Client: The target is the bacterial ribosomal silencing factor RsfS: MKNVKNTLNSKHMLSTISNLLSEHHAINITTIDVKQTTSFTDFMLICEGTSQRHIEALVDELIKSPLITVRNKSQNKCKDDLWMVVDCLDVVVHIMHKDARHHYQLEKLWEPI

The starting antibody Fv, with its heavy chain (HC) and light chain (LC) each numbered sequentially, is: VH: EVQLVQSGPELKKPGASVKVSCKASGYTFTESIINWVRQAPGQGLEWMGWIDPGTGKTTYADDFKGRFVFSLDTSVSTAYLQISSLKAEDTAVYYCERVSGRENWGQGTLVTVSS VL: DIQVTQSPSSLSASVGDRVTITCITSTDVQFFLNWYQQKPGKVPKLLISGAIILVPGVPSRFSGSGSGTDFTLTISSLQPEDVATYYCLQLKLSGETFGQGTKVEIK

Computed backbone of the complex, before any changes:
Amino acid sequence: MKNVKNTLNSKHMLSTISNLLSEHHAINITTIDVKQTTSFTDFMLICEGTSQRHIEALVDELIKSPLITVRNKSQNKCKDDLWMVVDCLDVVVHIMHKDARHHYQLEKLWEPI
Amino acid sequence: EVQLVQSGPELKKPGASVKVSCKASGYTFTESIINWVRQAPGQGLEWMGWIDPGTGKTTYADDFKGRFVFSLDTSVSTAYLQISSLKAEDTAVYYCERVSGRENWGQGTLVTVSS
Amino acid sequence: DIQVTQSPSSLSASVGDRVTITCITSTDVQFFLNWYQQKPGKVPKLLISGAIILVPGVPSRFSGSGSGTDFTLTISSLQPEDVATYYCLQLKLSGETFGQGTKVEIK
């Protein structure tokens, strides 16, 4: 469970991650506050890359940034990857091709019934 | 409320055909992929494939290429599974499932194939 | 096609025990893995999305971990209502594969 101090830190981390992804041309960045629905993380960030290479580059930028803590820094890359997940502790980042984003509709997990 | 309501149980003889329906409600039908999943009695789940109601595109698992056909009627928000040349080993519960972050499953349709 | 090996095929544990179920995929599927619970006579229910994401409304005793080829579903303290068969599903866009299932019973 997270306390109030971690919540303030996680908003700052969310802003840092969002700015980095925007600087590297991630598309349609959406953030979801999940603090009230799960203890797993504070925020889900969902965005698009335009190609497999762009998605890989966005992942690499998150991993190499000294400002961002990544739990699983070693990531296996495979051919035709259209959805990468980067666990930044209080922020879980989903970088998807538009086709994967359409198919899986991850955002709807947190919509009201 | 999102619902997927499937057609009732079917009892068929080998060599016949069956068409299972899956009527969706509570969301825009064309926005979500429909998976088809099979479960033989006492067995595990098998993915059969999916159909995209927005484009009509299909993907079939290798074991389900041939006698198994997915189709749609978007005017009534319904997906169909047709199985031709039925065999005894096709006896199973057939599920439709809306692919979304918040998944929805039909109640299942038992198809029994008995000589 | 991507093969999925789920283990164990069945287990029996006491209320309060920690239970782990594993899935191993034949190729790297990153986070494209879901976990499902199916109670007898019921439709499957999604527990864990994308290997690690607990679905809202699912009890916090359930957790998913892993990425790539090795995945684990954990029940931190088994409850009587957790008697079910559990399935993993690799769900790459090119085609999906269920594990064979794990039956969980109470001693």

Consultant: All structures and binding effects here are computational predictions rather than laboratory measurements.

Client: Is it correct to say that the LC Phe32Val mutant outperforms the starting design?

Consultant: Correct; it is predicted to bind better and becomes the reference. In CDR-L1, valine rests against target Trp83 and Tyr104 just as phenylalanine does, so the contacts leave the gain unexplained.

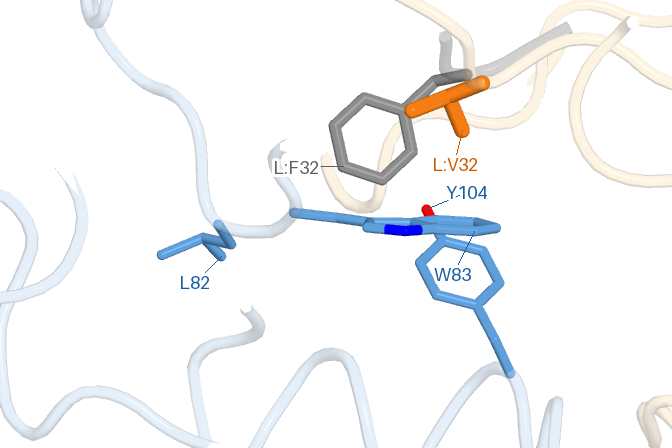
LC Phe32Val near Trp83 and Tyr104, with the old side chain gray, the new one orange and target residues blue. These views use one predicted model apiece and draw its polar contacts as dashes; the text goes by what most predictions agree on, which may be fewer bonds.

Client: Tell me whether HC Ile33Lys with LC Pro56Val leaves binding better or worse.

Consultant: Neither; predicted binding is about equal, so the reference stays. The CDR-H1 lysine keeps isoleucine's contact with target His103 and adds a hydrogen bond. The CDR-L2 valine retains target Thr37 but loses Leu109.

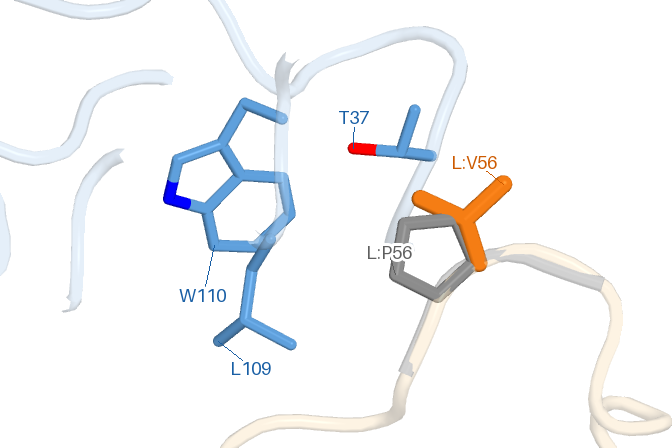
LC Pro56Val near target Thr37, Leu109 and Trp110.

Client: Is HC Arg102Tyr with LC Ser49Asp likely to strengthen binding?

Consultant: No, it probably weakens it greatly, and no reliable bound structure emerges. The CDR-H3 arginine hydrogen-bonds to the target backbone at Leu109 and Glu111, while the framework serine grazes target Leu106 and Leu109. Losing those bonds or placing a charge beside leucines could each be costly.

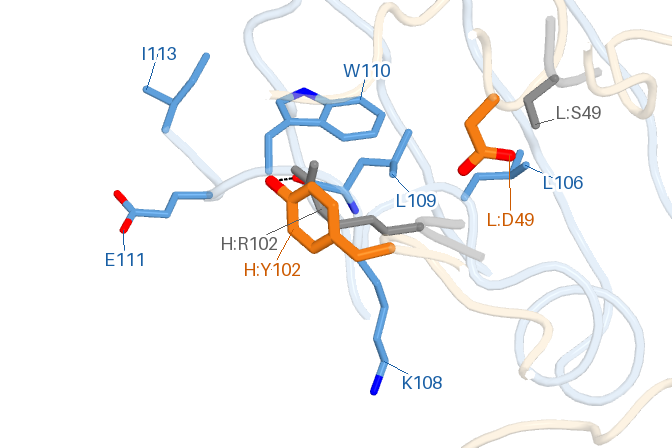
HC Arg102Tyr and LC Ser49Asp near target Leu106, Leu109 and Glu111.

Client: Does HC Ile33Ala with LC Ile53Trp outperform the reference?

Consultant: No; predicted performance is on par. Alanine nearly loses target His103. The CDR-L2 tryptophan keeps target Met44 and Trp110 and also reaches Val85, Val92 and His94. The effects may offset each other, and neither substitution is kept.

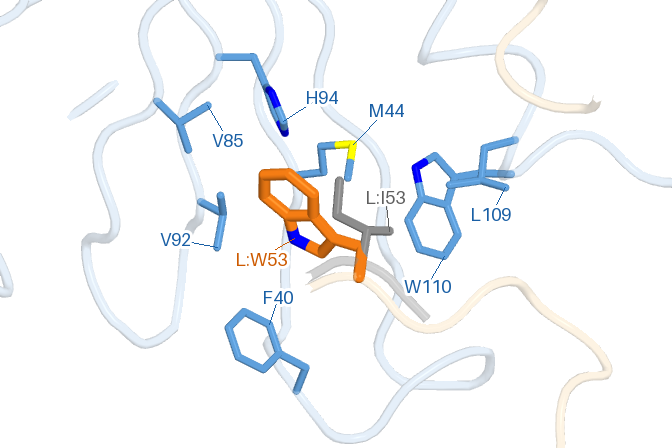
LC Ile53Trp near target Met44, Val85, Val92, His94 and Trp110.

Client: Is binding better or worse with HC Val99Thr and LC Val32Lys?

Consultant: Better, by prediction, and this becomes the reference. In CDR-H3, threonine contacts target Tyr104 instead of His103. The lysine gives up Tyr104 but lies along target Trp83, hydrogen-bonds to its backbone and forms a salt bridge with target Asp81, which LC Lys92 relinquishes. A long chain with a positive tip plausibly suits this aromatic and acidic patch, though either substitution could contribute.

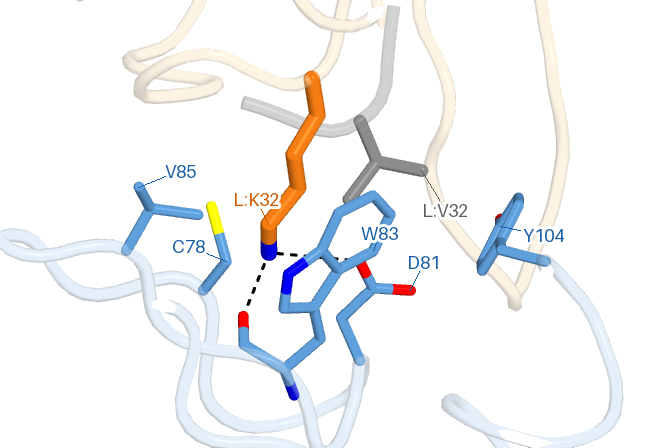
LC Val32Lys near target Asp81, Trp83 and Tyr104.

Client: Is HC Ser32His likely to strengthen binding?

Consultant: No, it is probably neutral and is not kept. The CDR-H1 serine only brushes target Gln105, whereas histidine leans on target Lys108. That gain may be cancelled as HC Glu31 loses its salt bridge to Lys108 and HC Ser100 its hydrogen bond to Gln105.

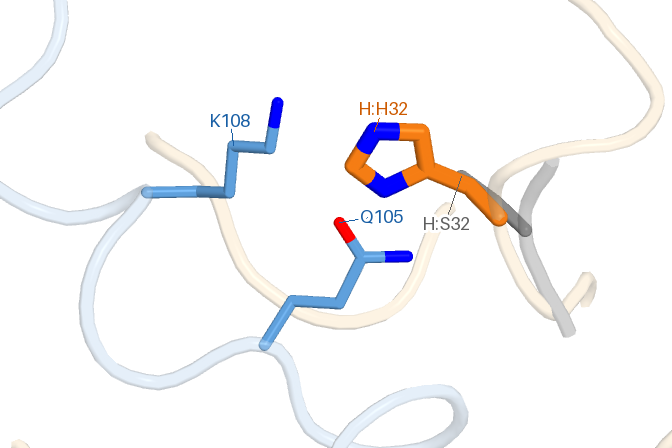
HC Ser32His near target Gln105 and Lys108.

Client: Is it correct that LC Gln30Trp with LC Leu93Tyr beats the reference?

Consultant: Incorrect; it is predicted to underperform badly. Tryptophan spreads onto target Gln75, Asn76 and Cys78 but loses glutamine's hydrogen bond to the target Val85 backbone. In CDR-L3, the tyrosine substitution costs a backbone hydrogen bond to target Asp81. The added bulk apparently fails to compensate.

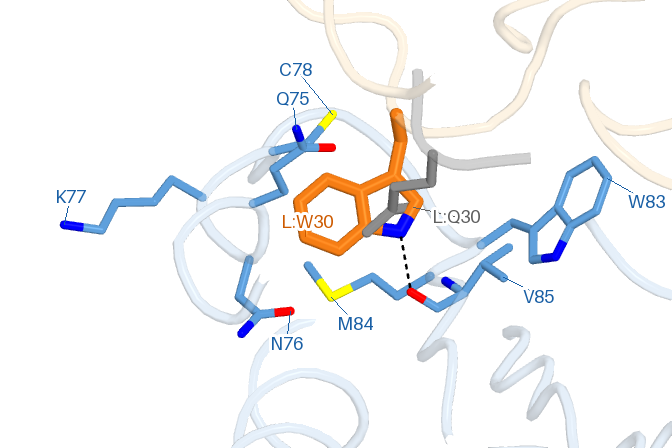
LC Gln30Trp near target Gln75, Asn76, Cys78 and Val85.

Client: Tell me whether LC Phe31Tyr with LC Pro56Thr helps or hurts.

Consultant: It hurts predicted binding severely. The CDR-L1 tyrosine gains a hydrogen bond to target Asp87 but loses Val92. Threonine drops proline's contact with target Leu109, which HC Arg102 also stops packing against. Reduced nonpolar contact may matter, but neither substitution is isolated.

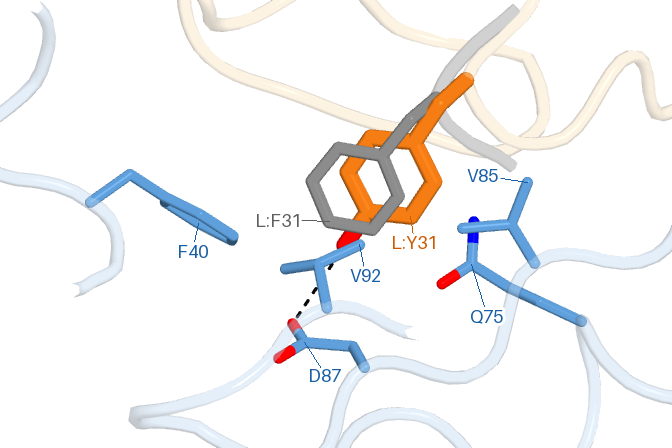
LC Phe31Tyr near target Phe40, Val85, Asp87 and Val92.

Client: Is LC Leu54Phe likely to strengthen binding?

Consultant: No, it probably weakens it greatly. This CDR-L2 position keeps its packing and backbone hydrogen bond with target Thr37, and the ring adds Thr38. The contacts offer no clear cause; the ring may fit poorly between the loops.

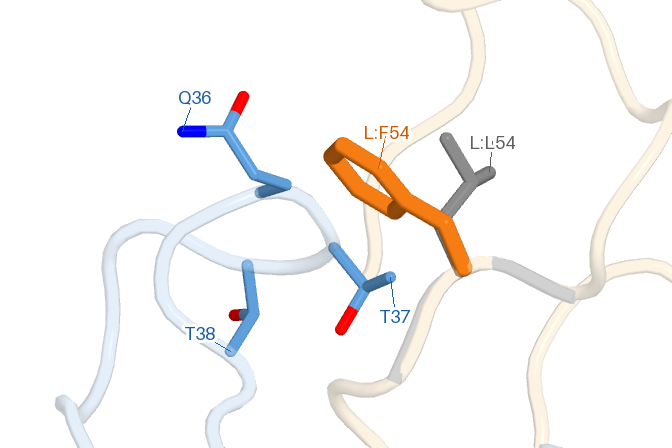
LC Leu54Phe near target Gln36, Thr37 and Thr38.

Client: Does HC Trp50Gln with LC Glu96Phe outperform the reference?

Consultant: No; it is predicted to fall far short. The CDR-H2 tryptophan packs against target His103, which glutamine scarcely reaches. In CDR-L3, phenylalanine turns a glancing contact with target Tyr104 into a firm one. Uncovering His103 may outweigh that, though either change could be responsible.

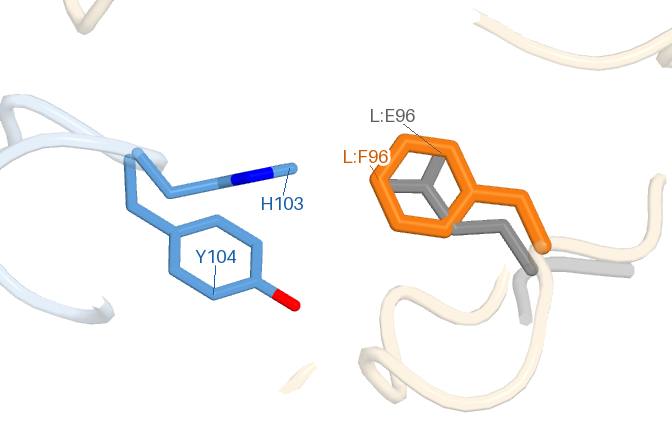
LC Glu96Phe near target His103 and Tyr104.

Client: Does HC Arg102Tyr with LC Pro56Tyr leave binding better or worse?

Consultant: Far worse, in the prediction. The HC tyrosine turns toward target Gln105 and Lys108, abandoning arginine's backbone partners, Leu109 and Glu111. The LC tyrosine trades target Leu109 for Ile113, and HC Ser100 and Gly101 lose their hydrogen bonds to Gln105. Both mutants replacing this arginine fare poorly, which hints at its importance, although each carries another change.

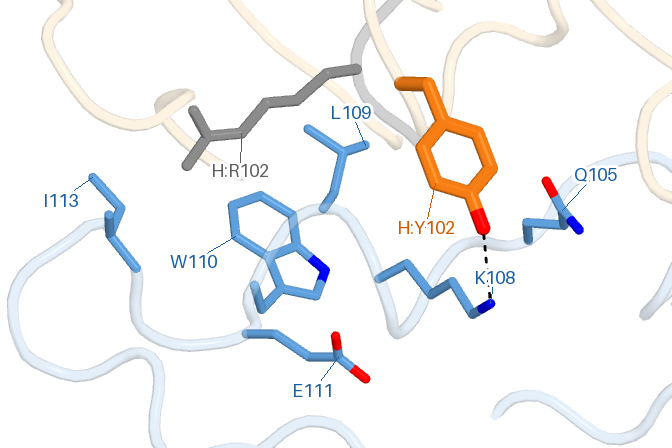
HC Arg102Tyr near target Gln105, Lys108, Leu109 and Glu111.

Client: Is HC Thr99Val with LC Gly95Ala likely to strengthen binding?

Consultant: Yes, likely, and it becomes the reference. The restored valine touches both target His103 and Tyr104, where threonine touches only Tyr104. Neither glycine nor alanine makes lasting target contact, so any effect there is probably indirect, perhaps stiffening CDR-L3. The gain comes despite that loop losing contacts with target Asp80 and Asp81, and the credit cannot be divided.

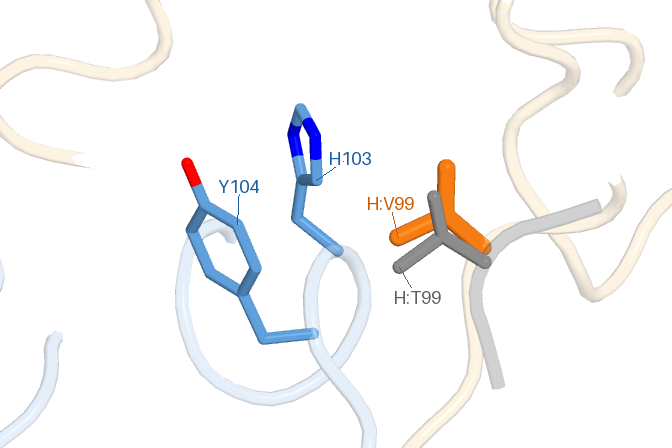
HC Thr99Val near target His103 and Tyr104.

Client: Is it correct that LC Lys32Ser with LC Ile53Gly outperforms the reference?

Consultant: Incorrect; predicted binding is much poorer, with no dependable model of the complex. Serine is presumably too short to replace lysine's bonds to target Asp81 and Trp83, while glycine removes the side chain lying against target Val34, Thr38 and Trp110.

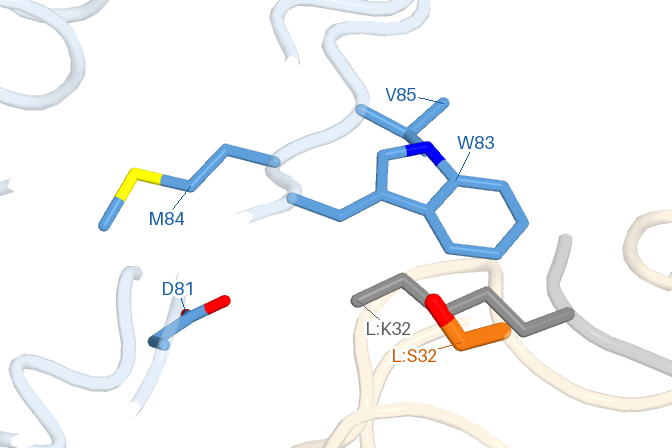
LC Lys32Ser near target Asp81, Trp83 and Val85.

Client: Better or worse with LC Lys32Trp and LC Ser94Asn?

Consultant: Much worse, as modelled. Tryptophan still meets target Trp83 but loses the hydrogen bond to its backbone and the salt bridge to Asp81, although LC Lys92 picks that bridge up. LC position 94 has no persistent target contact either way, so losing the lysine is the likelier cause.

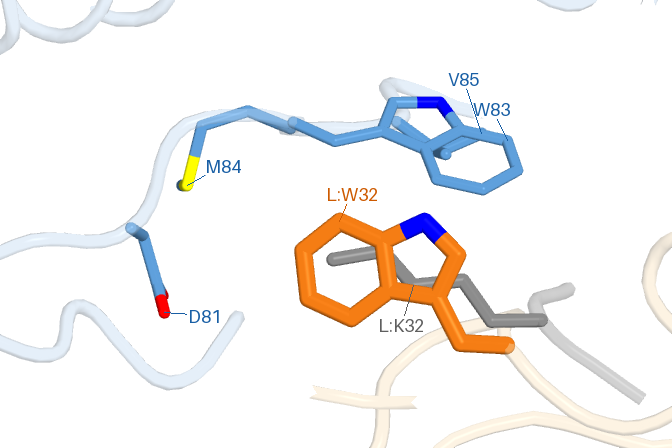
LC Lys32Trp near target Asp81, Trp83 and Val85.

Client: Is LC Phe31Arg likely to strengthen binding?

Consultant: No, it is probably neutral, and the reference stays. Arginine exchanges packing against target Phe40, Val85, Asp87 and Val92 for a salt bridge with Asp87. The nearby positive charge of target Arg71 may limit the benefit.

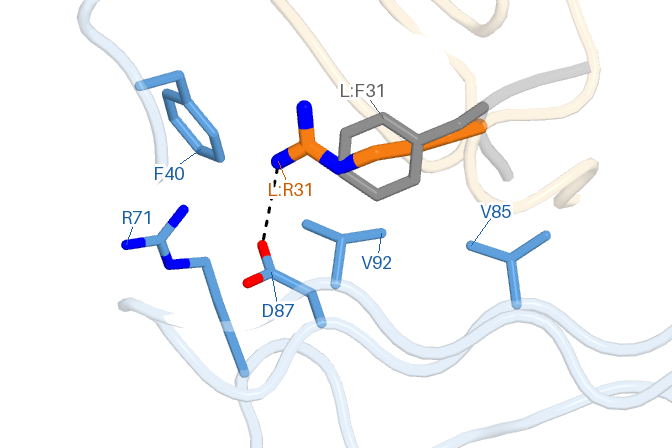
LC Phe31Arg near target Phe40, Arg71, Asp87 and Val92.

Client: Does HC Ile33Arg with LC Ile52Asn outperform the reference?

Consultant: No; it is predicted to underperform. Arginine keeps target His103, adding a hydrogen bond to it and a salt bridge to target Asp99. The CDR-L2 asparagine stays against target Phe40 and adds a hydrogen bond to Thr38. However, other binder residues lose packing against target Tyr104, Val92 and Val34, and the new polar bonds may not repay that.

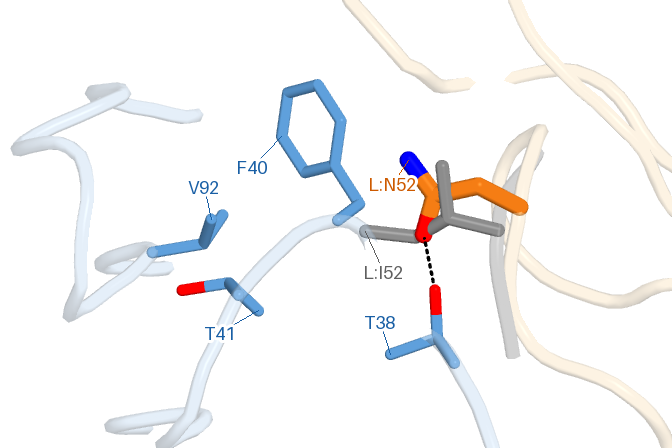
LC Ile52Asn near target Thr38, Phe40 and Val92.

Client: Which design is best overall?

Consultant: The one carrying LC Phe32Lys and LC Gly95Ala, with HC Val99 restored. It has a confidently modelled interface and is predicted to bind far better than the start.

Its sequence is: VH: EVQLVQSGPELKKPGASVKVSCKASGYTFTESIINWVRQAPGQGLEWMGWIDPGTGKTTYADDFKGRFVFSLDTSVSTAYLQISSLKAEDTAVYYCERVSGRENWGQGTLVTVSS VL: DIQVTQSPSSLSASVGDRVTITCITSTDVQFKLNWYQQKPGKVPKLLISGAIILVPGVPSRFSGSGSGTDFTLTISSLQPEDVATYYCLQLKLSAETFGQGTKVEIK

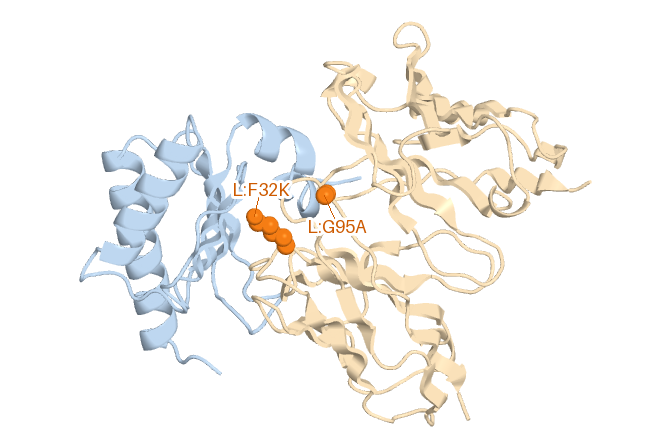
The whole final complex, with the target pale blue, the binder pale orange and side chains differing from the start as orange spheres.

Client: What does this target want from a binder?

Consultant: The predictions favor nonpolar cover for target His103 and Tyr104, from HC Trp50, HC Val99 and LC Leu91. They also favor hydrogen bonds from HC Ser100 and Gly101 to target Gln105, and from HC Arg102 to the target backbone at Leu109 and Glu111.

At LC position 32, they favor lysine, which reaches target Asp81 while lying along Trp83. LC Gln30 supplies a polar partner for the target Val85 backbone, and LC position 31 accepts phenylalanine or arginine beside target Asp87. Modest nonpolar side chains at LC 52, 54 and 56 suit target Phe40, Thr37 and Leu109, while LC 53 appears to tolerate more bulk near target Trp110.

The clearest substitution to avoid is LC Leu54Phe. Paired changes also argue, less directly, against large aromatics at LC 30, 32 or 93 and HC 102, and against shrinking HC Trp50 or LC Ile53. Extra contacts or hydrogen bonds alone do not reliably improve predicted binding.